# Fitting a nanobody to the mixed surface of a ferredoxin

A protein surface that mixes greasy, polar and charged side chains poses an awkward chemical problem. A binder gains by covering the greasy parts, but it pays for every polar group that it strips of water and leaves without a partner. The target here, the ferredoxin subunit of a non-heme iron oxygenase from Alphaproteobacteria, offered such a site, built mostly from strands and loops.

The target sequence: MPWIKTIPTSELGEEGLASAQAGNVWVALYRVDEEYYATSVVCTHGQASLADGYLEGHNIECPLHQGTFDVRTGKPTGAPCTVPVRTFRVRVEDDVILVEVGQGEV

The starting binder, a 118-residue nanobody: QVQLQESGGGLVQAGGSLRLSCAASGYTGIPLAMGWYRQAPGKEREFVAAIFIAGFTIYADSVKGRFTISRDNAKNTVYLQMNSLKPEDTAVYYCAAQLDIFDDALYWGQGTQVTVSS

The predicted pose of the binder on its target:
């Protein structure tokens, strides 16, 4: 599974939240404490950007209808979200966030 | 089966502007996302910009402030307004679409050449 460079960790800002492109997929990136996570950028309920939402703890709140997901697992944690969002493995190398994607997604 | 057709490419001097268009056909719905990638000779294809059905946009850092992506849902068409073009923007520009939130596959157009002369 290829690892794709995305953005520097500094681009997540103080809120620990940003969008990025990893090959052919669009992701939201999260910093919680000293750990980094990635999900698909699109909320499975309202199709708004999770990167425009509100991150509190490990919960990302969609900006449209305020449903929430656990960024570690992609599982919904608050109504009205009921369908999981895809997650991706993440690592940091030289202050750049890398995301693991499928070979056809490079 | 969805088909994507790019237009608007060409030769332009540095500092100039071009507007790319991409029309989607063969799909009765509105794609979840449409966008642009580019590939220069000898380089990997790279993301340029995307616009999603809900209206949010994502841009590569190298084009922020110079390129603007937009869409016309009635025509299932996405546009890329490219301003302040630089020689490093020279590439084949490919339209791409994601049809559904549960299908990560991208559908690709044939590409349109953009050449920026110094």
């Amino acid at each position: 599974m290829p690892w794709i460079k995305t953005i520097p960790t500094s681009e997540l800002g103080e809120e620990g939240l940003a969008s990025a492109q990893a090959g052919n997929v669009w992701v939201a990136l999260y910093r919680v404490d000293e750990e980094y996570y990635a999900t698909s950028v699109v909320c499975t309920h309202g199709q708004a950007s999770l990167a425009d939402g509100y991150l509190e703890g490990h919960n990302i709140e969609c900006p449209l209808h305020q449903g929430t997901f656990d960024v570690r697992t992609g599982k919904p944690t608050g109504a009205p979200c009921t369908v999981p969002v895809r997650t991706f493995r993440v690592r940091v190398e030289d202050d750049v966030i890398l995301v693991e994607v499928g070979q056809g997604e490079v | 089966q969805v088909q994507l057709q790019e237009s608007g490419g060409g030769l332009v001097q540095a500092g100039g502007s071009l507007r790319l268009s991409c029309a989607a056909s063969g799909y009765t719905g509105i794609p979840l996302a449409m966008g642009w990638y580019r590939q220069a000779p000898g380089k990997e294809r790279e993301f340029v910009a995307a616009i999603f059905i809900a209206g949010f946009t994502i841009y590569a850092d190298s084009v922020k402030g110079r390129f603007t992506i937009s869409r016309d849902n009635a025509k299932n068409t996405v546009y890329l307004q490219m301003n302040s073009l630089k020689p490093e923007d020279t590439a084949v520009y490919y339209c791409a679409a994601q049809l559904d939130i549960f299908d990560d596959a991208l559908y690709w157009g044939q590409g349109t050449q953009v050449t920026v002369s110094s």

Residues are numbered sequentially along each chain, not by an antibody scheme. Binding was never measured, and every structure and outcome here was computed. Each design was made from, and compared with, the best one so far, called the baseline. Changes always refer to the binder, whose three binding loops are CDR1, CDR2 and CDR3.

## The CDR2 and CDR3 loops

The first design combined I53V and I58Y in CDR2 and was predicted to show stronger binding than the starting nanobody. The shorter V53 still lay against the target's Q47. At position 58, isoleucine had touched the target's S19, W26 and V41, and tyrosine kept S19 and W26. Elsewhere, the binder's framework residues Y37 and R45 lost their hydrogen bonds to the target. An aromatic ring may have suited the tryptophan, but the two changes shared the credit. Both were carried forward.

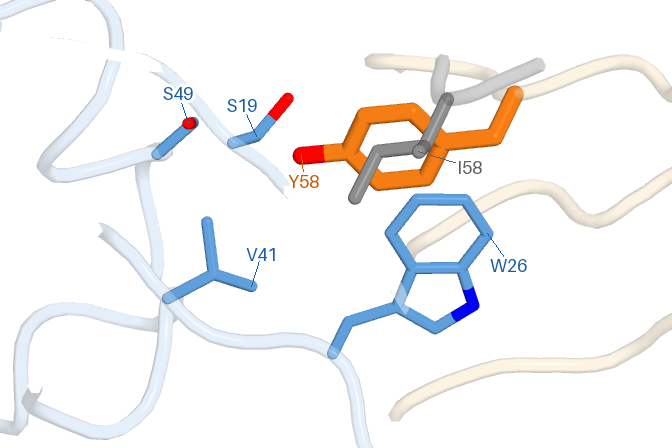
I58Y is shown with the old side chain in gray, the new one in orange, and target residues S19, W26, V41 and S49 in blue. Dashes in these pictures mark polar contacts in a single prediction; some don't hold up in repeat predictions, and the text doesn't count them.

Under L106S, in CDR3, predicted affinity went down sharply. Leucine had rested against the target's N24, and with serine the nanobody could no longer be placed reliably on the target. A small hydroxyl side chain might seem a natural partner for asparagine, but the leucine's bulk apparently mattered more. The baseline stayed as it was.

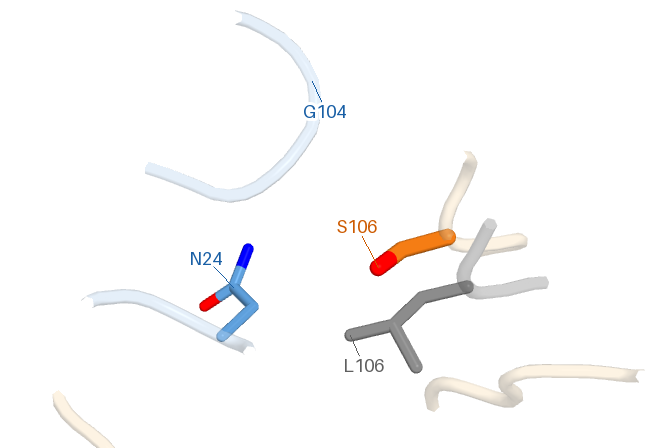
L106S is shown beside target residues N24 and G104.

Carrying A54L in CDR2 and F102D in CDR3, the binder formed a modelled interaction far weaker than the baseline's. A54 had only grazed the target's Q47 and A48, while F102 had covered the target's V83. The new design had no dependable binding geometry. Leucine may have crowded a tight spot, or aspartate may have put a charge against a greasy valine. Neither change was kept.

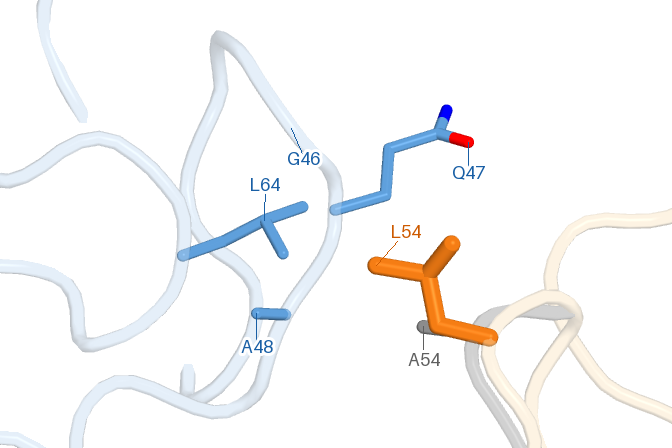
A54L is laid onto the earlier design's pose, near target residues G46, Q47, A48 and L64.

According to the prediction, L106G made the binder much worse at holding the target. Glycine removed the side chain that had met the target's N24, and no convincing complex emerged. Added backbone flexibility could have contributed, but the explanation shared with serine was the loss of leucine's packing surface. Leucine remained.

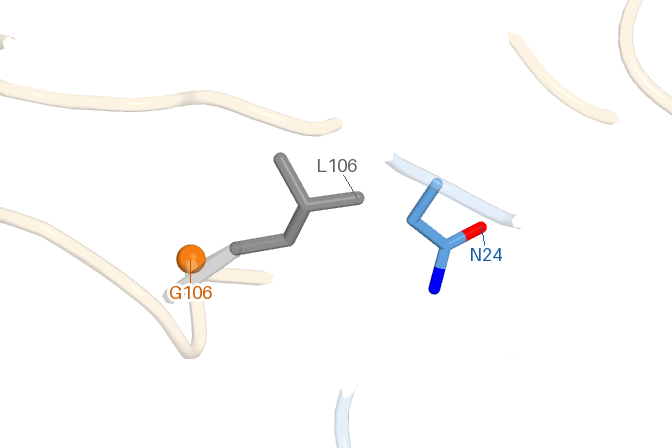
L106G is laid onto the earlier design's pose, next to the target's N24.

## CDR3 beside the target's R86 and E105

After D104F, the binder was expected to hold on to the target much more tightly than the baseline did. Aspartate had formed a salt bridge with the target's R86, but it also sat near the negative charge of the target's E105. Phenylalanine gave up the salt bridge and settled against both residues, as well as the target's V25 and S40. The binder's Y37 also gained a hydrogen bond to the target's N24.

Exposed salt bridges often contribute little, because water already serves both partners well, and long charged side chains have hydrocarbon stems that a ring can lean on. Broader packing and relief from repulsion probably outweighed the lost pairing. D104F joined the baseline.

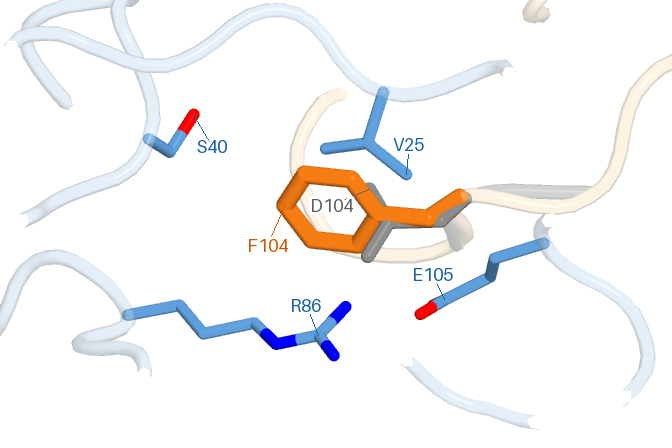
D104F is shown among target residues V25, S40, R86 and E105.

## CDR2 around the target's W26 and V41

Predicted affinity after Y58L stood far below that of the baseline. Leucine still touched the target's W26 but lost tyrosine's contact with the target's S19, and the hydrogen bond from the binder's Y37 disappeared. The binder's A50 and L106 now met W26, while its D61 came near the like-charged E11 of the target. These scattered differences suggested a shift in how the nanobody sat. Tyrosine was retained.

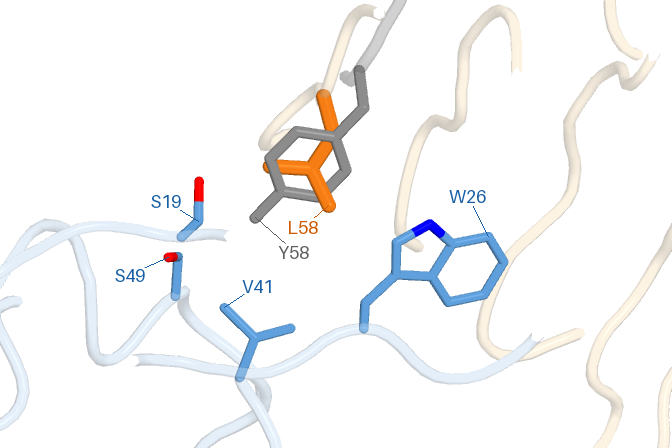
Y58L is shown with target residues S19, W26, V41 and S49.

The F56Y design was predicted to show much weaker binding than the baseline. Phenylalanine had nestled against the target's V41, A48 and S49, whereas the tyrosine version found no trustworthy placement. The only difference was a hydroxyl, which may have lacked either room or a hydrogen-bond partner. The change was dropped.

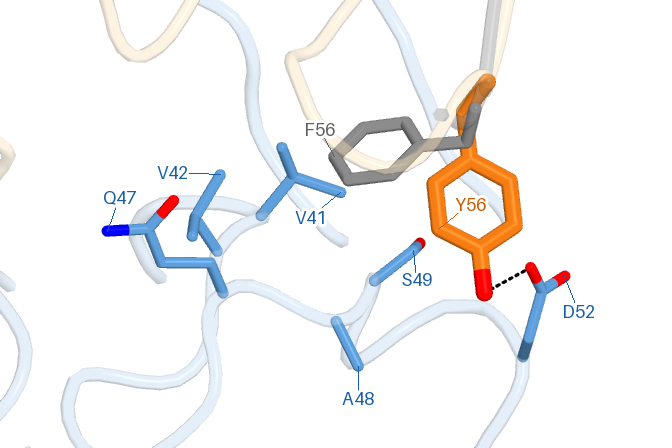
F56Y is shown with target residues V41, V42, Q47, A48, S49 and D52.

Under F52T, computed affinity fell steeply. The binder's F52 had spanned the target's W26 and V42, and with threonine the arrangement of the complex became uncertain. A short, partly polar side chain presumably could not bridge those hydrophobic residues, and phenylalanine stayed.

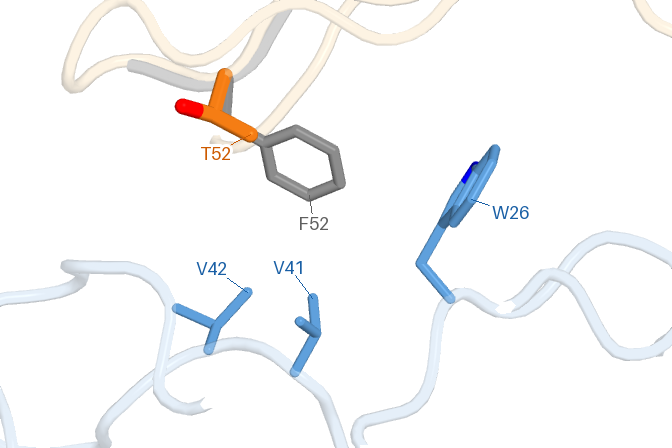
F52T is laid onto the earlier design's pose, with target residues W26, V41 and V42.

Carrying A50V, the binder formed a predicted interaction stronger than the baseline's. Alanine had made no consistent contact in that baseline, but valine reached the target's W26. Nearby, the binder's F52 picked up the target's V41, and its Y58 formed a hydrogen bond to the target's S49, although its Y37 lost the bond to the target's N24. The extra methyl groups probably filled a small gap and helped CDR2 settle. A50V was carried forward with I53V, I58Y and D104F.

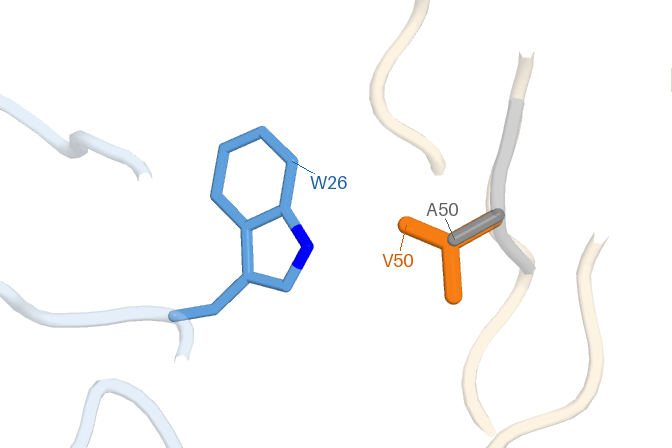
A50V is shown next to the target's W26.

## The loops facing the target's N24 and Q47 to S49

According to the prediction, L32N in CDR1 and L106Q in CDR3 together made the binder much worse at holding the target. L32 had lain against the target's V42 and Q47, while asparagine merely brushed V42. Glutamine at 106 still met the target's N24, but the binder's F104 lost contact with the target's S40. Both changes traded a hydrocarbon for an amide, so either could have loosened the packing. Both were discarded.

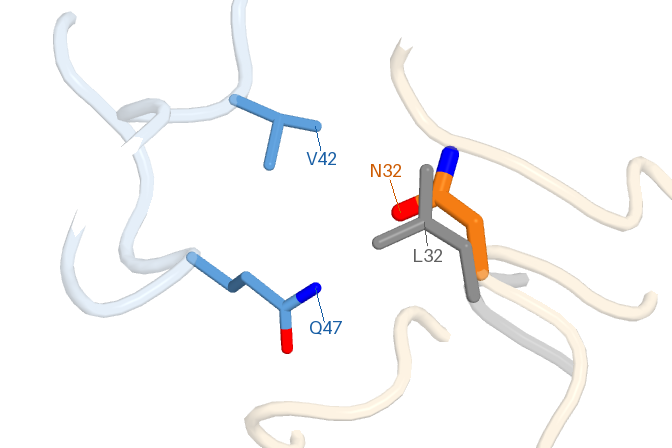
L32N is shown with target residues V42 and Q47.

After F56W and I101T, the binder was expected to hold on far more loosely than the baseline did. F56 had fitted against the target's V41, A48 and S49, and I101 in CDR3 against the target's V42 and T44. The new complex was too uncertain for its contacts to be read. Tryptophan may have been too large, or threonine too small and polar, and the baseline stood.

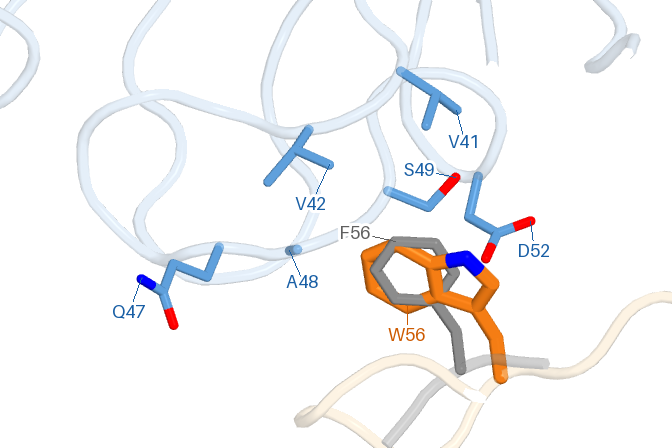
F56W is shown with target residues V41, V42, Q47, A48, S49 and D52.

Modelled affinity after F52Y and F56H stood far below that of the baseline. Between them, the two phenylalanines had covered the target's W26, V41, V42, A48 and S49. Their replacements gave no reliable docking. Both positions were still aromatic, which suggested that added polarity was the trouble, though the pair could not show at which position. Neither change was adopted.

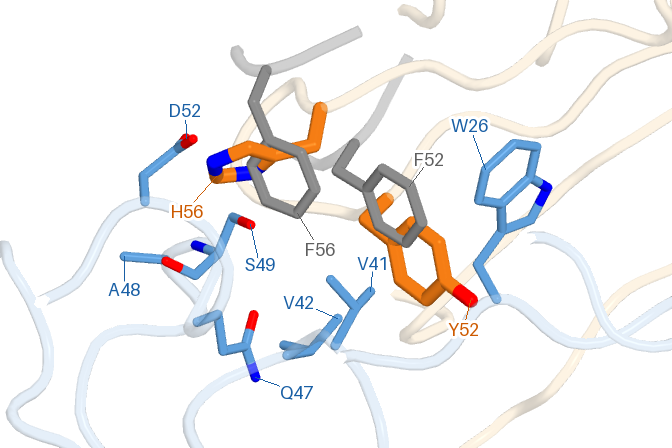
F52Y and F56H are shown with target residues including W26, V41, V42, A48 and S49.

The Y58K design was predicted to show weaker binding than the baseline. Lysine kept contact with the target's W26 and formed a hydrogen bond to its S19, but gave up tyrosine's packing against S19 and its bond to the target's S49. The binder's A54 also came against the target's Q47. A long stem with a polar tip may have partly imitated tyrosine in a way that leucine could not. Y58 stayed.

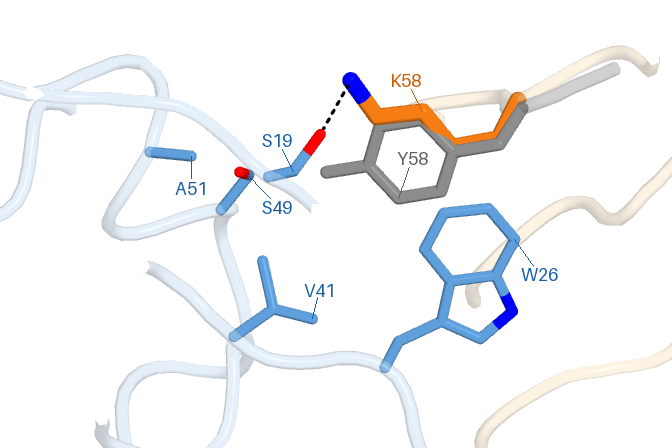
Y58K is shown with target residues S19, W26, V41, S49 and A51.

Under A54F, predicted affinity dropped a long way. Alanine had skimmed the target's G46, Q47 and A48, and phenylalanine left the binder without a well-defined position. Together with the earlier design containing A54L, this suggested that light contact did not mean there was room to grow. Alanine was kept.

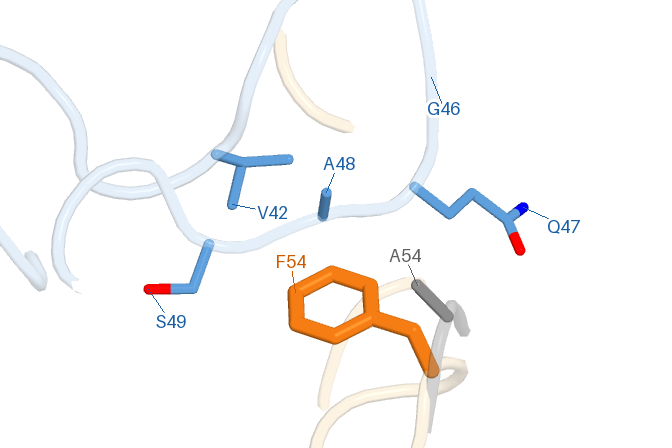
A54F is shown near target residues V42, G46, Q47, A48 and S49.

## CDR3 along the target's N24 and V25

Carrying F104L and L106V, the binder formed a computed interaction much weaker than the baseline's. Leucine at 104 retained the target's R86 but lost the ring's contacts with the target's V25, S40 and E105. Valine at 106 still touched the target's N24. The visible loss was at 104, but position 106 had already proved sensitive, so either change could have been responsible. Both were set aside.

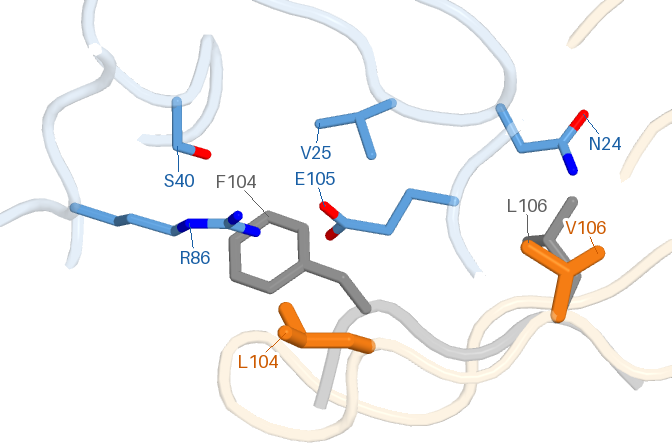
F104L and L106V are shown with target residues N24, V25, S40, R86 and E105.

According to the prediction, L106I left the binder far worse at holding the target. Isoleucine scarcely reached the target's N24, and the binder's F104 slipped away from the target's V25 and S40. A regained hydrogen bond from the binder's Y37 to N24 did not compensate. Isoleucine has the same atoms as leucine but branches closer to the backbone, so shape seemed to matter, perhaps in positioning the rest of CDR3. The baseline kept L106.

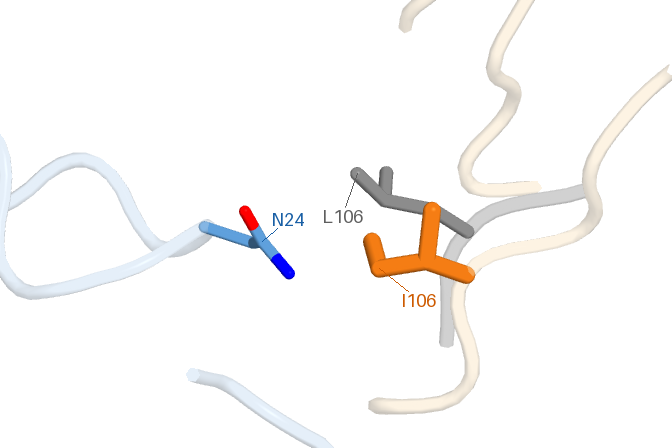
L106I is shown beside the target's N24.

## CDR2 at the target's Q47 loop

After V53Q and F56R, the binder was predicted to hold on much more loosely than the baseline did. V53 had leaned on the target's Q47, and F56 on the target's V41, A48 and S49. No credible bound arrangement was found for the new design. Flexible, strongly hydrated side chains were probably costly to bury there, although the two effects could not be separated. Neither change was carried forward.

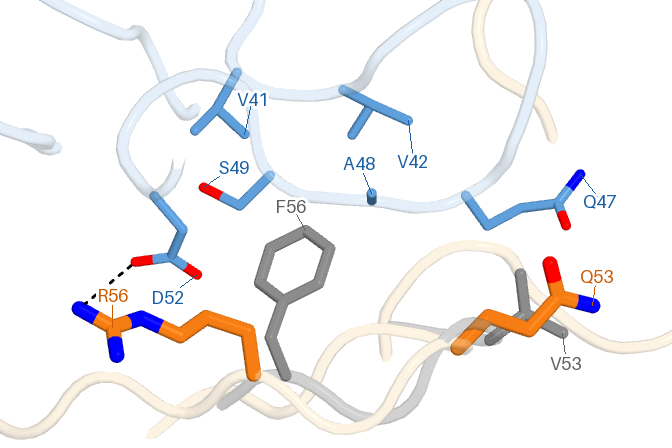
V53Q and F56R are shown with target residues V41, V42, Q47, A48, S49 and D52.

## The whole interface

The best design overall carried A50V, I53V, I58Y and D104F. It was predicted to bind far better than the starting nanobody, with a confidently modelled interface.

Its sequence: QVQLQESGGGLVQAGGSLRLSCAASGYTGIPLAMGWYRQAPGKEREFVAVIFVAGFTYYADSVKGRFTISRDNAKNTVYLQMNSLKPEDTAVYYCAAQLDIFDFALYWGQGTQVTVSS

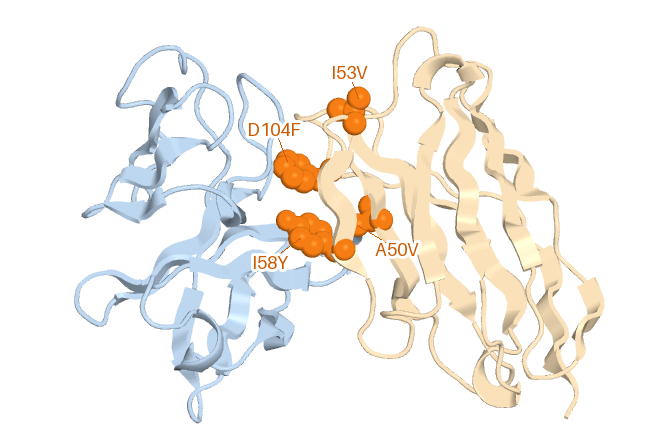
The final complex is shown with the target in pale blue, the binder in pale orange, and the side chains that differ from the start as orange spheres.

The predictions favored a closely fitted, largely hydrophobic binding face. Around the target's W26, that meant the binder's framework F47, a valine at 50, a phenylalanine at 52, and a tyrosine at 58 that could both pack and hydrogen-bond. They also favored phenylalanine at 56, against the target's V41, A48 and S49. In CDR3, they preferred phenylalanine at 104, even at the price of a salt bridge, and specifically leucine at 106. The binder's L32, V53, I101 and F102 supplied further nonpolar contacts, though none was tested alone.

The changes to avoid, by these predictions, were bulk at 54, polar replacements at 52 or 56, loss of the ring at 58 or 104, and smaller or differently branched side chains at 106. Even substitutions as conservative as F56Y and L106I carried a large predicted cost in affinity, so this target appeared to want the particular shape of each side chain as much as its hydrophobic character.